# Substitutions in an antibody Fv against 4a-hydroxytetrahydrobiopterin dehydratase

The target is 4a-hydroxytetrahydrobiopterin dehydratase from Thermoactinomycetaceae: MKLSRREIENTLARFPGWRWENEALVKTFSFPAYMDGVHFAVRVAEEAERHDHHPDMLISYRNVTVTCTTHDTGGVTQRDVALIERIEQLMQS

The starting Fv, numbered sequentially along each chain: VH: EVQLVQSGAEVKKPGESLKISCKGSGYNFAISFIGWVRQMPGKGLEWMGIIDVFDSDTRYSPSFQGQVTISADKSISTAYLQWSSLKASDTAMYYCARLNRLKNAYEFWGQGTLVTVSS VL: DIVMTQSPDSLAVSLGERATINCKSSQSEELRPLLPFFLAWYQQKPGQPPKLLIYWGSTRASGVPDRFSGSGSGTDFTLTISSLQAEDVAVYYCQQLLLLLATFGQGTKVEIK

Computed backbone of the complex, before any changes:
């Protein structure tokens, strides 16, 4: 079920650096080297496969932009929030 | 500093149950991944399984599926490996290890728990 | 099920000489270009837990001397010790870890000749 504006604002308060754009949750991650970003993207892809929920990812030099949305709802759902929790878990470990 | 401290050596008989522990400190255990590795005497390393402590999702090597139970208790920062009925062939050293998910490798290891199962 | 096969099973090398350990994954052809992303090497000295040496196929873990290097592509990987030291006597393991599922190779024992 698509989240309300208030629910999204509460989610963004929990996850620094994530923003709400075009009905998606978006964050850009920066790395010391291009290949560090590629390795990060591979780990995100593994989390997406594990949870059967897949983001868009754009690798731009030393940056990786991750865009999470639920296409069949046209917006952000709890599945997107759960995925960004896993992505943040990656960065904290 | 990151530490994994395992419970002490065990001497058991076939058919007995056993639960060994791995206590983590110096990091956020609640969001960690803890794997278990068996090493039979004089043999190599065998990966047994892993737990994502965050949601208790567990994955097992096909060789160990249904043979052991991996679990964790966030409140005391401890992971467990458990047998309901030990066999003599379970005699081995057992290591826990913390996965660094981004590096995709086991970066920190416990000291090992020797389990001896004999009649 | 994935099998990681190391060669040789044991290796005797003179101090200061090069030691080379090979590891081959049975992983399917579709993932072969990506396998370096999932490969690690570990060292285990007698009576000690394993220690991470190499991750991401070729990146040295913190504190690992630069005489250790990992290389390889596709399903074939190599750990090289460029100048063997006495403290390098150990068993070495490759490992593939994909989607949280790991497999170790059988190990290669390195000794001083």
């Amino acid at each position: 079920m698509k989240l309300s504006r208030r629910e999204i604002e509460n989610t963004l308060a929990r996850f620094p650096g994530w923003r709400w754009e075009n009905e998606a949750l978006v964050k850009t991650f920066s790395f010391p080297a291009y290949m560090d970003g590629v390795h990060f993207a591979v780990r995100v892809a593994e989390e997406a496969e594990r949870h059967d929920h897949h983001p868009d990812m754009l690798i731009s030099y030393r940056n990786v932009t991750v865009t999470c949305t639920t296409h069949d709802t046209g917006g952000v759902t709890q599945r997107d929030v759960a995925l960004i929790e896993r992505i943040e878990q990656l960065m904290q470990s | 500093e990151v530490q994994l401290v395992q419970s002490g050596a065990e001497v058991k008989k076939p058919g007995e149950s056993l639960k060994i522990s791995c206590k983590g400190s110096g990091y956020n255990f609640a969001i960690s991944f803890i794997g278990w590795v068996r090493q039979m005497p004089g043999k190599g390393l065998e990966w047994m399984g892993i737990i994502d402590v965050f949601d208790s999702d567990t994955r097992y090597s096909p060789s160990f599926q249904g043979q052991v139970t991996i679990s964790a208790d966030k409140s005391i920062s401890t992971a467990y490996l458990q047998w309901s009925s030990l066999k003599a062939s379970d005699t081995a050293m057992y290591y826990c290890a913390r996965l660094n998910r981004l590096k995709n490798a086991y970066e920190f290891w416990g000291q090992g728990t020797l389990v001896t199962v004999s009649s | 099920d994935i099998v990681m096969t190391q060669s040789p099973d044991s290796l005797a090398v003179s101090l200061g000489e090069r030691a080379t350990i090979n590891c081959k994954s049975s992983q399917s052809e579709e993932l072969r270009p990506l396998l370096p992303f999932f490969l690690a090497w570990y060292q285990q000295k007698p009576g000690q837990p394993p220690k991470l040496l190499i991750y991401w196929g070729s990146t040295r873990a913190s504190g690992v001397p630069d005489r250790f290097s990992g290389s390889g592509s596709g399903t074939d990987f190599t750990l090289t010790i460029s100048s063997l030291q006495a403290e390098d006597v150990a068993v070495y393991y490759c490992q593939q870890l994909l989607l949280l599922l790991a497999t170790f190779g059988q190990g290669t024992k390195v000794e001083i000749k």

All structures and binding changes here are computed predictions, not measurements.

## VH arginine 101 to lysine, VL leucine 99 to tyrosine

What does exchanging one cation for another, alongside a new ring, do? Predicted binding is reduced. VH Arg101 forms salt bridges with target Glu46 and Glu47, whereas lysine bridges only Glu47. VL Tyr99 keeps leucine's contacts with target Glu46 and also reaches Glu49. The lost bridge may be the cost, though the substitutions are not tested separately.

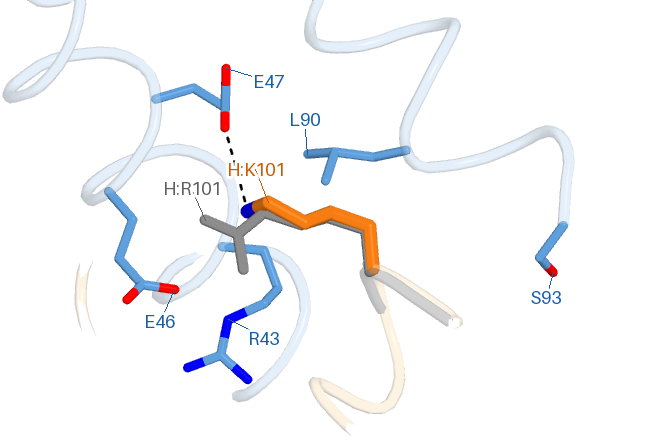
VH arginine 101 (gray) to lysine (orange), with target Arg43, Glu46, Glu47, Leu90 and Ser93 (blue). In every panel, a dashed line is a polar contact in that particular model; a bond that most other predictions lack is treated as absent in the text.

## VH phenylalanine 54 to tyrosine, VH asparagine 100 to threonine

How do two new hydroxyls fare? The pair is computed to be favorable, and this mutant becomes the working design. VH Tyr54 still lies against target Arg86 and adds a hydrogen bond to Glu85. VH Thr100 makes no lasting contact, but VH Asn28 and Arg98 gain hydrogen bonds to target Gln92 and Ser93, respectively. Either substitution could be responsible.

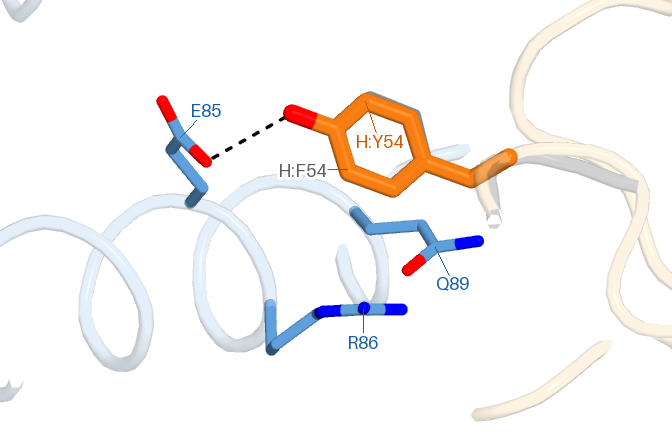
VH phenylalanine 54 to tyrosine, with target Glu85, Arg86 and Gln89.

## VH leucine 102 to valine

Does one carbon matter here? Predicted binding is greatly reduced. VH Leu102 touches a hydrophobic patch of target Phe40, Leu90 and Met91, while valine reaches only Leu90. Contacts from the first VH loop to target Gln89 and Gln92 also disappear. The patch seems to need a longer side chain.

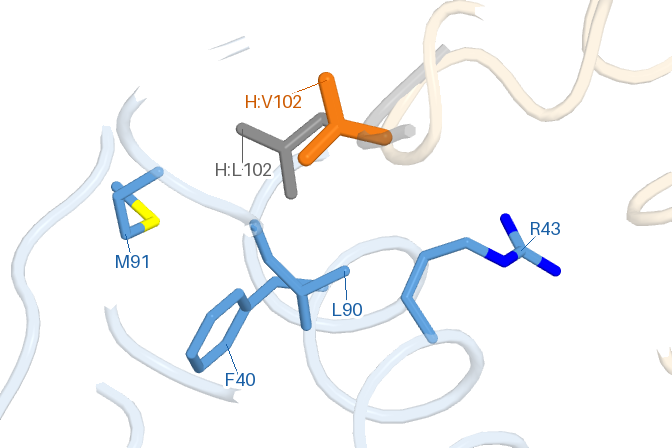
VH leucine 102 to valine, with target Phe40, Arg43, Leu90 and Met91.

## VH aspartate 55 to glycine, VL leucine 98 to glutamine

What follows from removing an acid and adding an amide? Predicted binding is essentially unchanged, so the working design stays. Glycine gives up VH Asp55's salt bridge to target Arg86, and VL residue 98 only grazes target Glu46 either way. The bridge may be dispensable because VH Asp52 also pairs with that arginine.

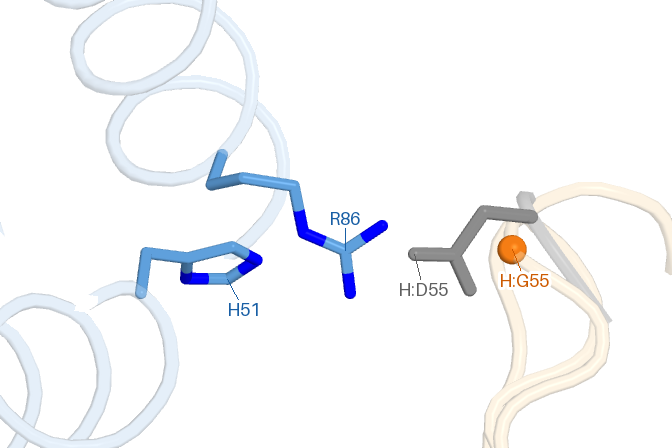
VH aspartate 55 to glycine, with target His51 and Arg86.

## VH tyrosine 54 to glutamate, VH arginine 98 to valine, VH asparagine 104 to glycine

How does an added acid do with two smaller side chains? This mutant is computed to be strongly unfavorable. VH Glu54 bridges to target Arg86 but sits near Glu85, which probably repels it. VH Val98 loses the hydrogen bond to target Ser93, and VH Gly104 gives up most of the packing against target Arg43. All three may contribute.

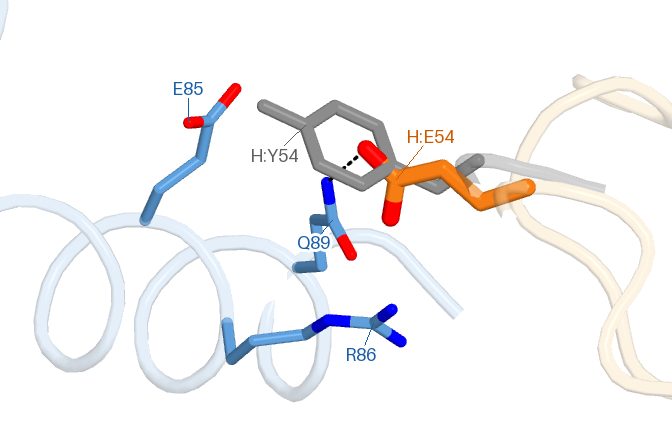
VH tyrosine 54 to glutamate, with target Glu85, Arg86 and Gln89.

## VL phenylalanine 37 to serine

What happens when a small polar residue replaces a ring? Predicted binding is improved, and serine joins the working design. Phenylalanine rests on target Met35, Val38, His39 and Val42. Serine keeps the Val42 contact and hydrogen-bonds to target His39 and Arg43, with a backbone bond to Arg43 too. These polar partners apparently offer more than the lost hydrophobic packing.

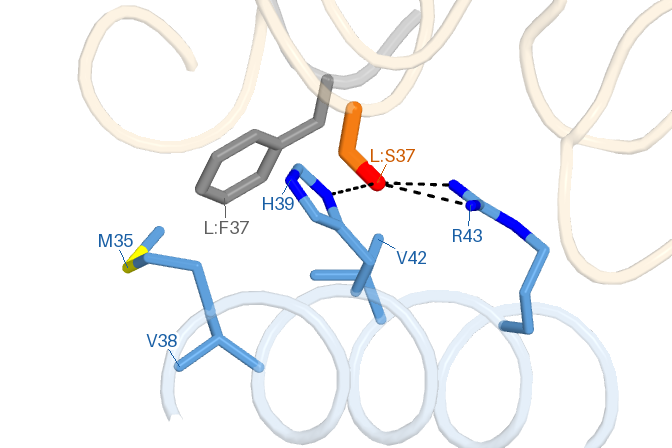
VL phenylalanine 37 to serine, with target Met35, Val38, His39, Val42 and Arg43.

## VL serine 37 to tyrosine

What if the hydroxyl sits on a ring? The substitution is computed to be highly unfavorable. VL Tyr37 lies against target Met35 and His39 but makes none of serine's hydrogen bonds. A hydroxyl probably has to be close to the backbone to serve here.

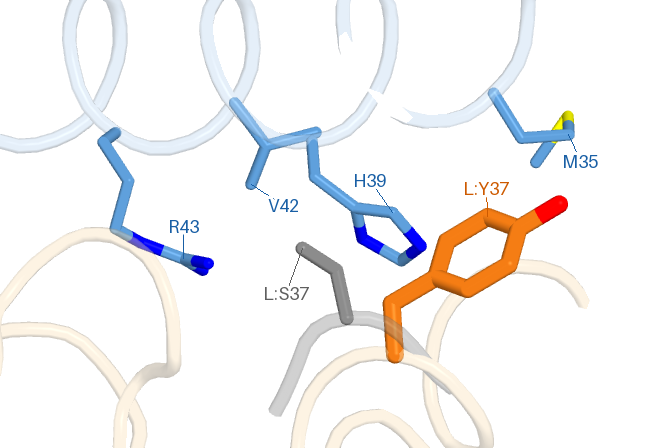
VL serine 37 to tyrosine, with target Met35, His39, Val42 and Arg43.

## VH isoleucine 31 to phenylalanine, VH leucine 102 to methionine

How do longer hydrophobic side chains compare? Predicted binding stays about level, and neither is kept. VH Met102 retains target Phe40 and Met91 and adds Leu90. VH Phe31 touches target Gln89 but loses isoleucine's backbone hydrogen bond to it, and VH Phe33 and Asp52 also let go of that glutamine. Gains and losses may cancel.

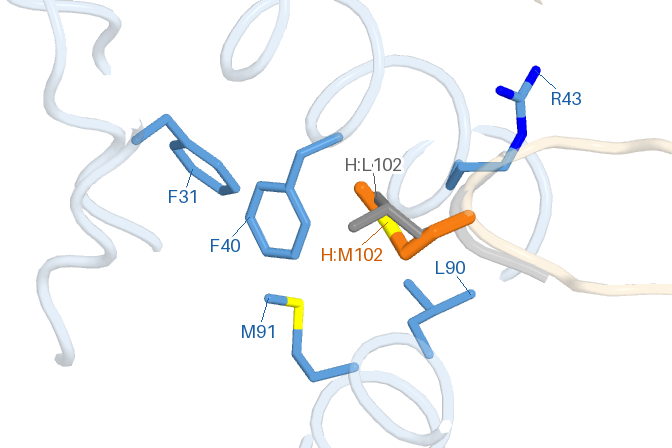
VH leucine 102 to methionine, with target Phe31, Phe40, Arg43, Leu90 and Met91.

## VH valine 53 to proline, VH arginine 101 to glutamine, VL serine 37 to methionine

What is the effect of this less positive combination? Predicted binding is sharply reduced. VH Gln101 replaces the salt bridges to target Glu46 and Glu47 with a hydrogen bond to Glu47. VL Met37 trades serine's hydrogen bonds for packing against target Val38, His39 and Val42. VH residue 53 has no stable contact in either form, though proline could alter its loop.

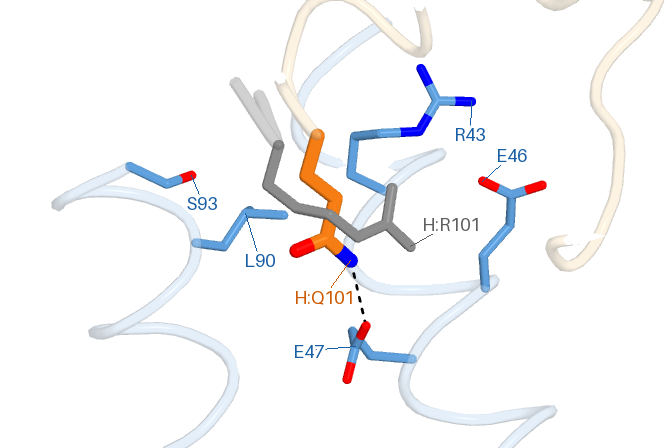
VH arginine 101 to glutamine, with target Arg43, Glu46, Glu47, Leu90 and Ser93.

## VL serine 37 to tryptophan, VL leucine 98 to alanine

What if one side chain grows while another shrinks? The mutant is computed to be unfavorable. VL Trp37 covers target Met35, Val38, His39 and Val42, as phenylalanine does, and likewise lacks serine's hydrogen bonds. That is the likelier cause, since VL residue 98 only brushes target Glu46 before and after.

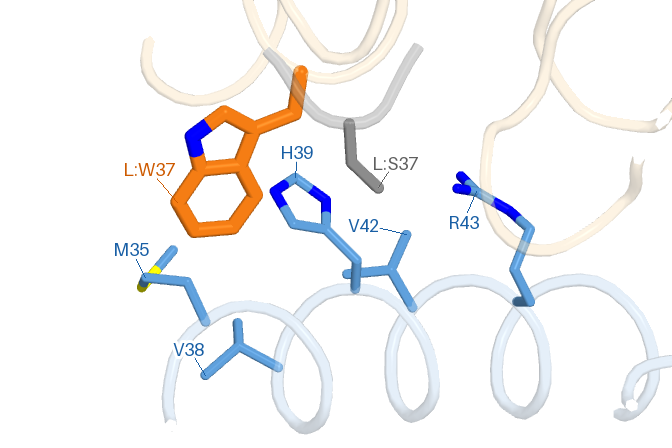
VL serine 37 to tryptophan, with target Met35, Val38, His39, Val42 and Arg43.

## VH phenylalanine 33, VH arginine 59 and VL serine 37, each to glutamine

How does the interface take three amides? Predicted binding is much reduced. VH Gln33 loses the ring's contact with target Gln89. VL Gln37, although polar, keeps only the packing against target Val42. VH Gln59 removes a positive charge near target Arg50, but any relief appears outweighed.

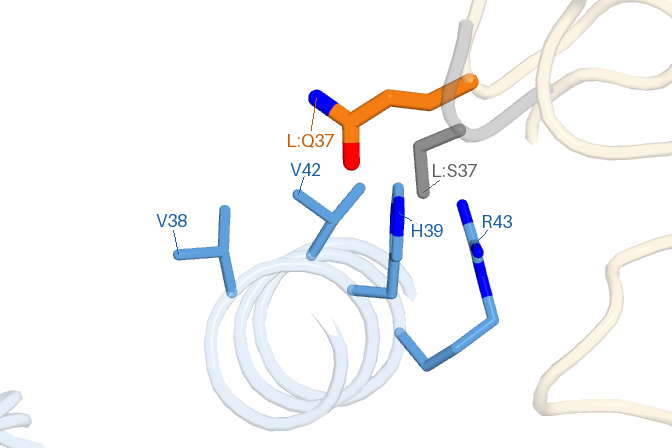
VL serine 37 to glutamine, with target Val38, His39, Val42 and Arg43.

## VH tyrosine 27 to tryptophan, VH arginine 59 to threonine, VL leucine 98 to tyrosine

What do two bulkier residues and one less cation bring? Together they are computed to be favorable, and all enter the working design. VL Tyr98 packs against target Glu46, which leucine hardly reaches, and VH Thr59 removes a likely repulsion from target Arg50. VH Trp27 has no persistent contact. Elsewhere, VH Arg101 gains a backbone hydrogen bond to target Ser93, while VH Asn28, Asp52 and Arg98 lose polar contacts. No single substitution can be credited.

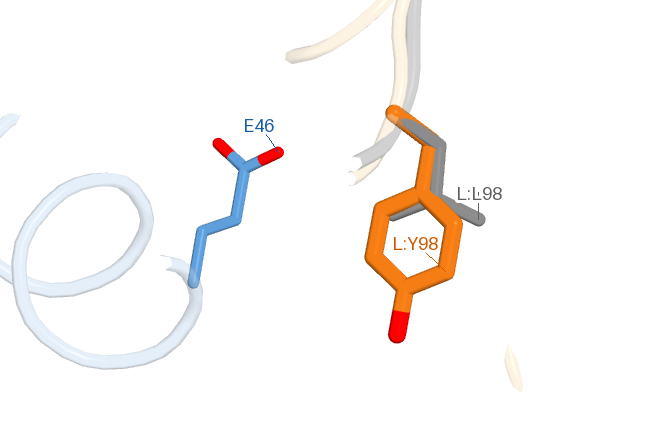
VL leucine 98 to tyrosine, with target Glu46.

## VH isoleucine 31 to leucine, VH aspartate 52 to threonine, VH tyrosine 54 to phenylalanine

How does a less polar set perform? Predicted binding is reduced. VH Thr52 loses aspartate's salt bridge to target Arg86 and its hydrogen bond to Gln89. VH Leu31 loses the backbone bond to that glutamine, and the ring at VH 54 shifts from target Arg86 to Gln89. Packing seems a poor replacement for these polar links.

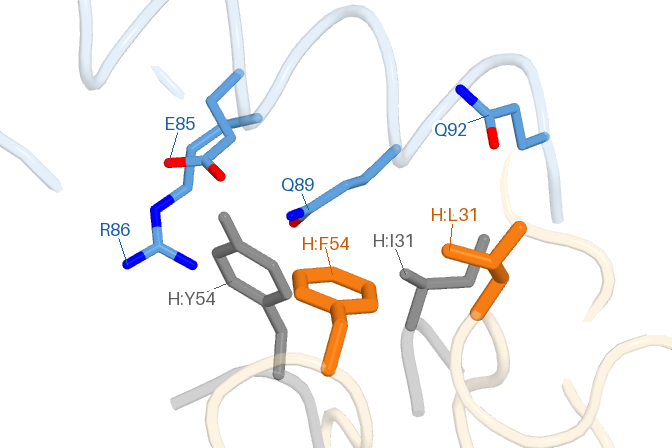
VH isoleucine 31 to leucine and tyrosine 54 to phenylalanine, with target Glu85, Arg86, Gln89 and Gln92.

## VH asparagine 104 to tryptophan, VL tryptophan 56 to isoleucine

What if VH gains a tryptophan and VL gives one up? The exchange is computed to be very unfavorable. In the working design, VH Asn104 lies against target Arg43, and VL Trp56 against target Asp36 and His39. The mutant cannot be placed reliably on the target, so its contacts offer no explanation.

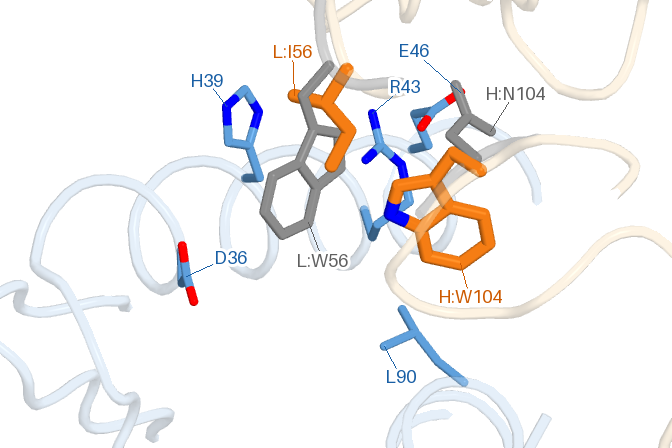
VH asparagine 104 to tryptophan and VL tryptophan 56 to isoleucine, overlaid on the working design's pose, with target Asp36, His39, Arg43, Glu46 and Leu90.

## VH leucine 99 to methionine, VH arginine 101 to asparagine

How does a short amide compare with arginine in this pairing? Predicted binding is greatly reduced. VH Asn101 removes a positive charge near target Arg43 and Arg50 and hydrogen-bonds to Arg43 and Ser93, but forfeits the Glu47 salt bridge. VH Met99 scarcely meets the target, and VL Ser37 loses its hold on target His39 and Val42. Arginine's pairing may be worth the nearby repulsion.

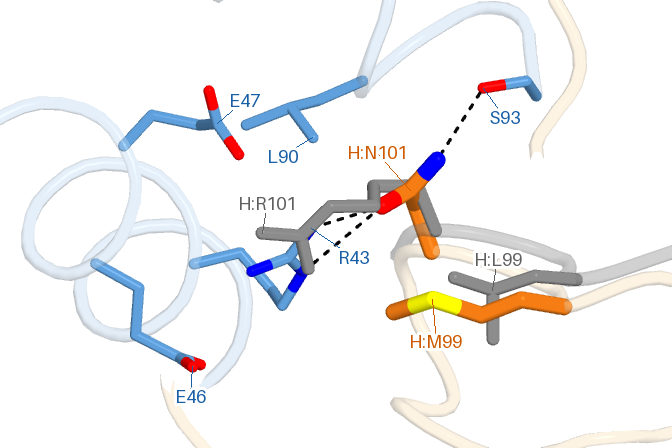
VH arginine 101 to asparagine and leucine 99 to methionine, with target Arg43, Glu46, Glu47, Leu90 and Ser93.

## The resulting design and what the target favors

The best design carries VH Trp27, Tyr54, Thr59 and Thr100 with VL Ser37 and Tyr98, and its predicted binding is greatly improved over the start: VH: EVQLVQSGAEVKKPGESLKISCKGSGWNFAISFIGWVRQMPGKGLEWMGIIDVYDSDTTYSPSFQGQVTISADKSISTAYLQWSSLKASDTAMYYCARLTRLKNAYEFWGQGTLVTVSS VL: DIVMTQSPDSLAVSLGERATINCKSSQSEELRPLLPSFLAWYQQKPGQPPKLLIYWGSTRASGVPDRFSGSGSGTDFTLTISSLQAEDVAVYYCQQLYLLLATFGQGTKVEIK

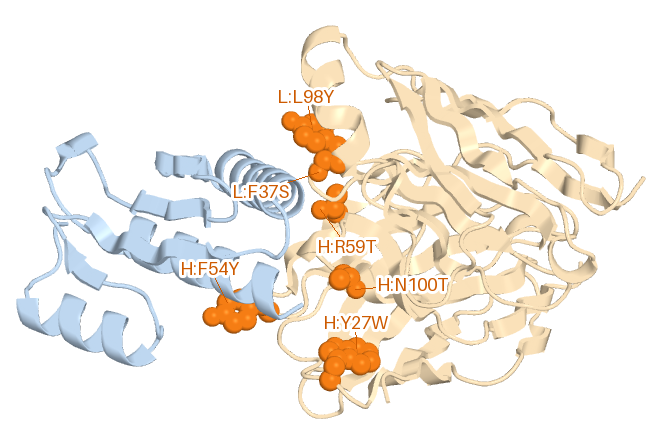
The final complex, with the target pale blue, the binder pale orange and the side chains that differ from the start as orange spheres.

The predictions favor a small hydrogen-bonding residue at VL 37, facing target His39 and Arg43, and a hydrophobic side chain with leucine's reach at VH 102, against target Phe40. Single substitutions support both.

Combined mutants suggest the rest: arginine at VH 101 for target Glu47, aspartate at VH 52 and tyrosine at VH 54 for target Arg86, and VH Ile31 and Phe33 around target Gln89. They also lean toward a neutral VH 59 near target Arg50 and tyrosine at VL 98 against target Glu46.

The predictions disfavor bulk at VL 37 and shortening VH 102. Less certainly, they argue against replacing VH Arg101, VH Asn104 or VL Trp56, or placing an acid beside target Glu85.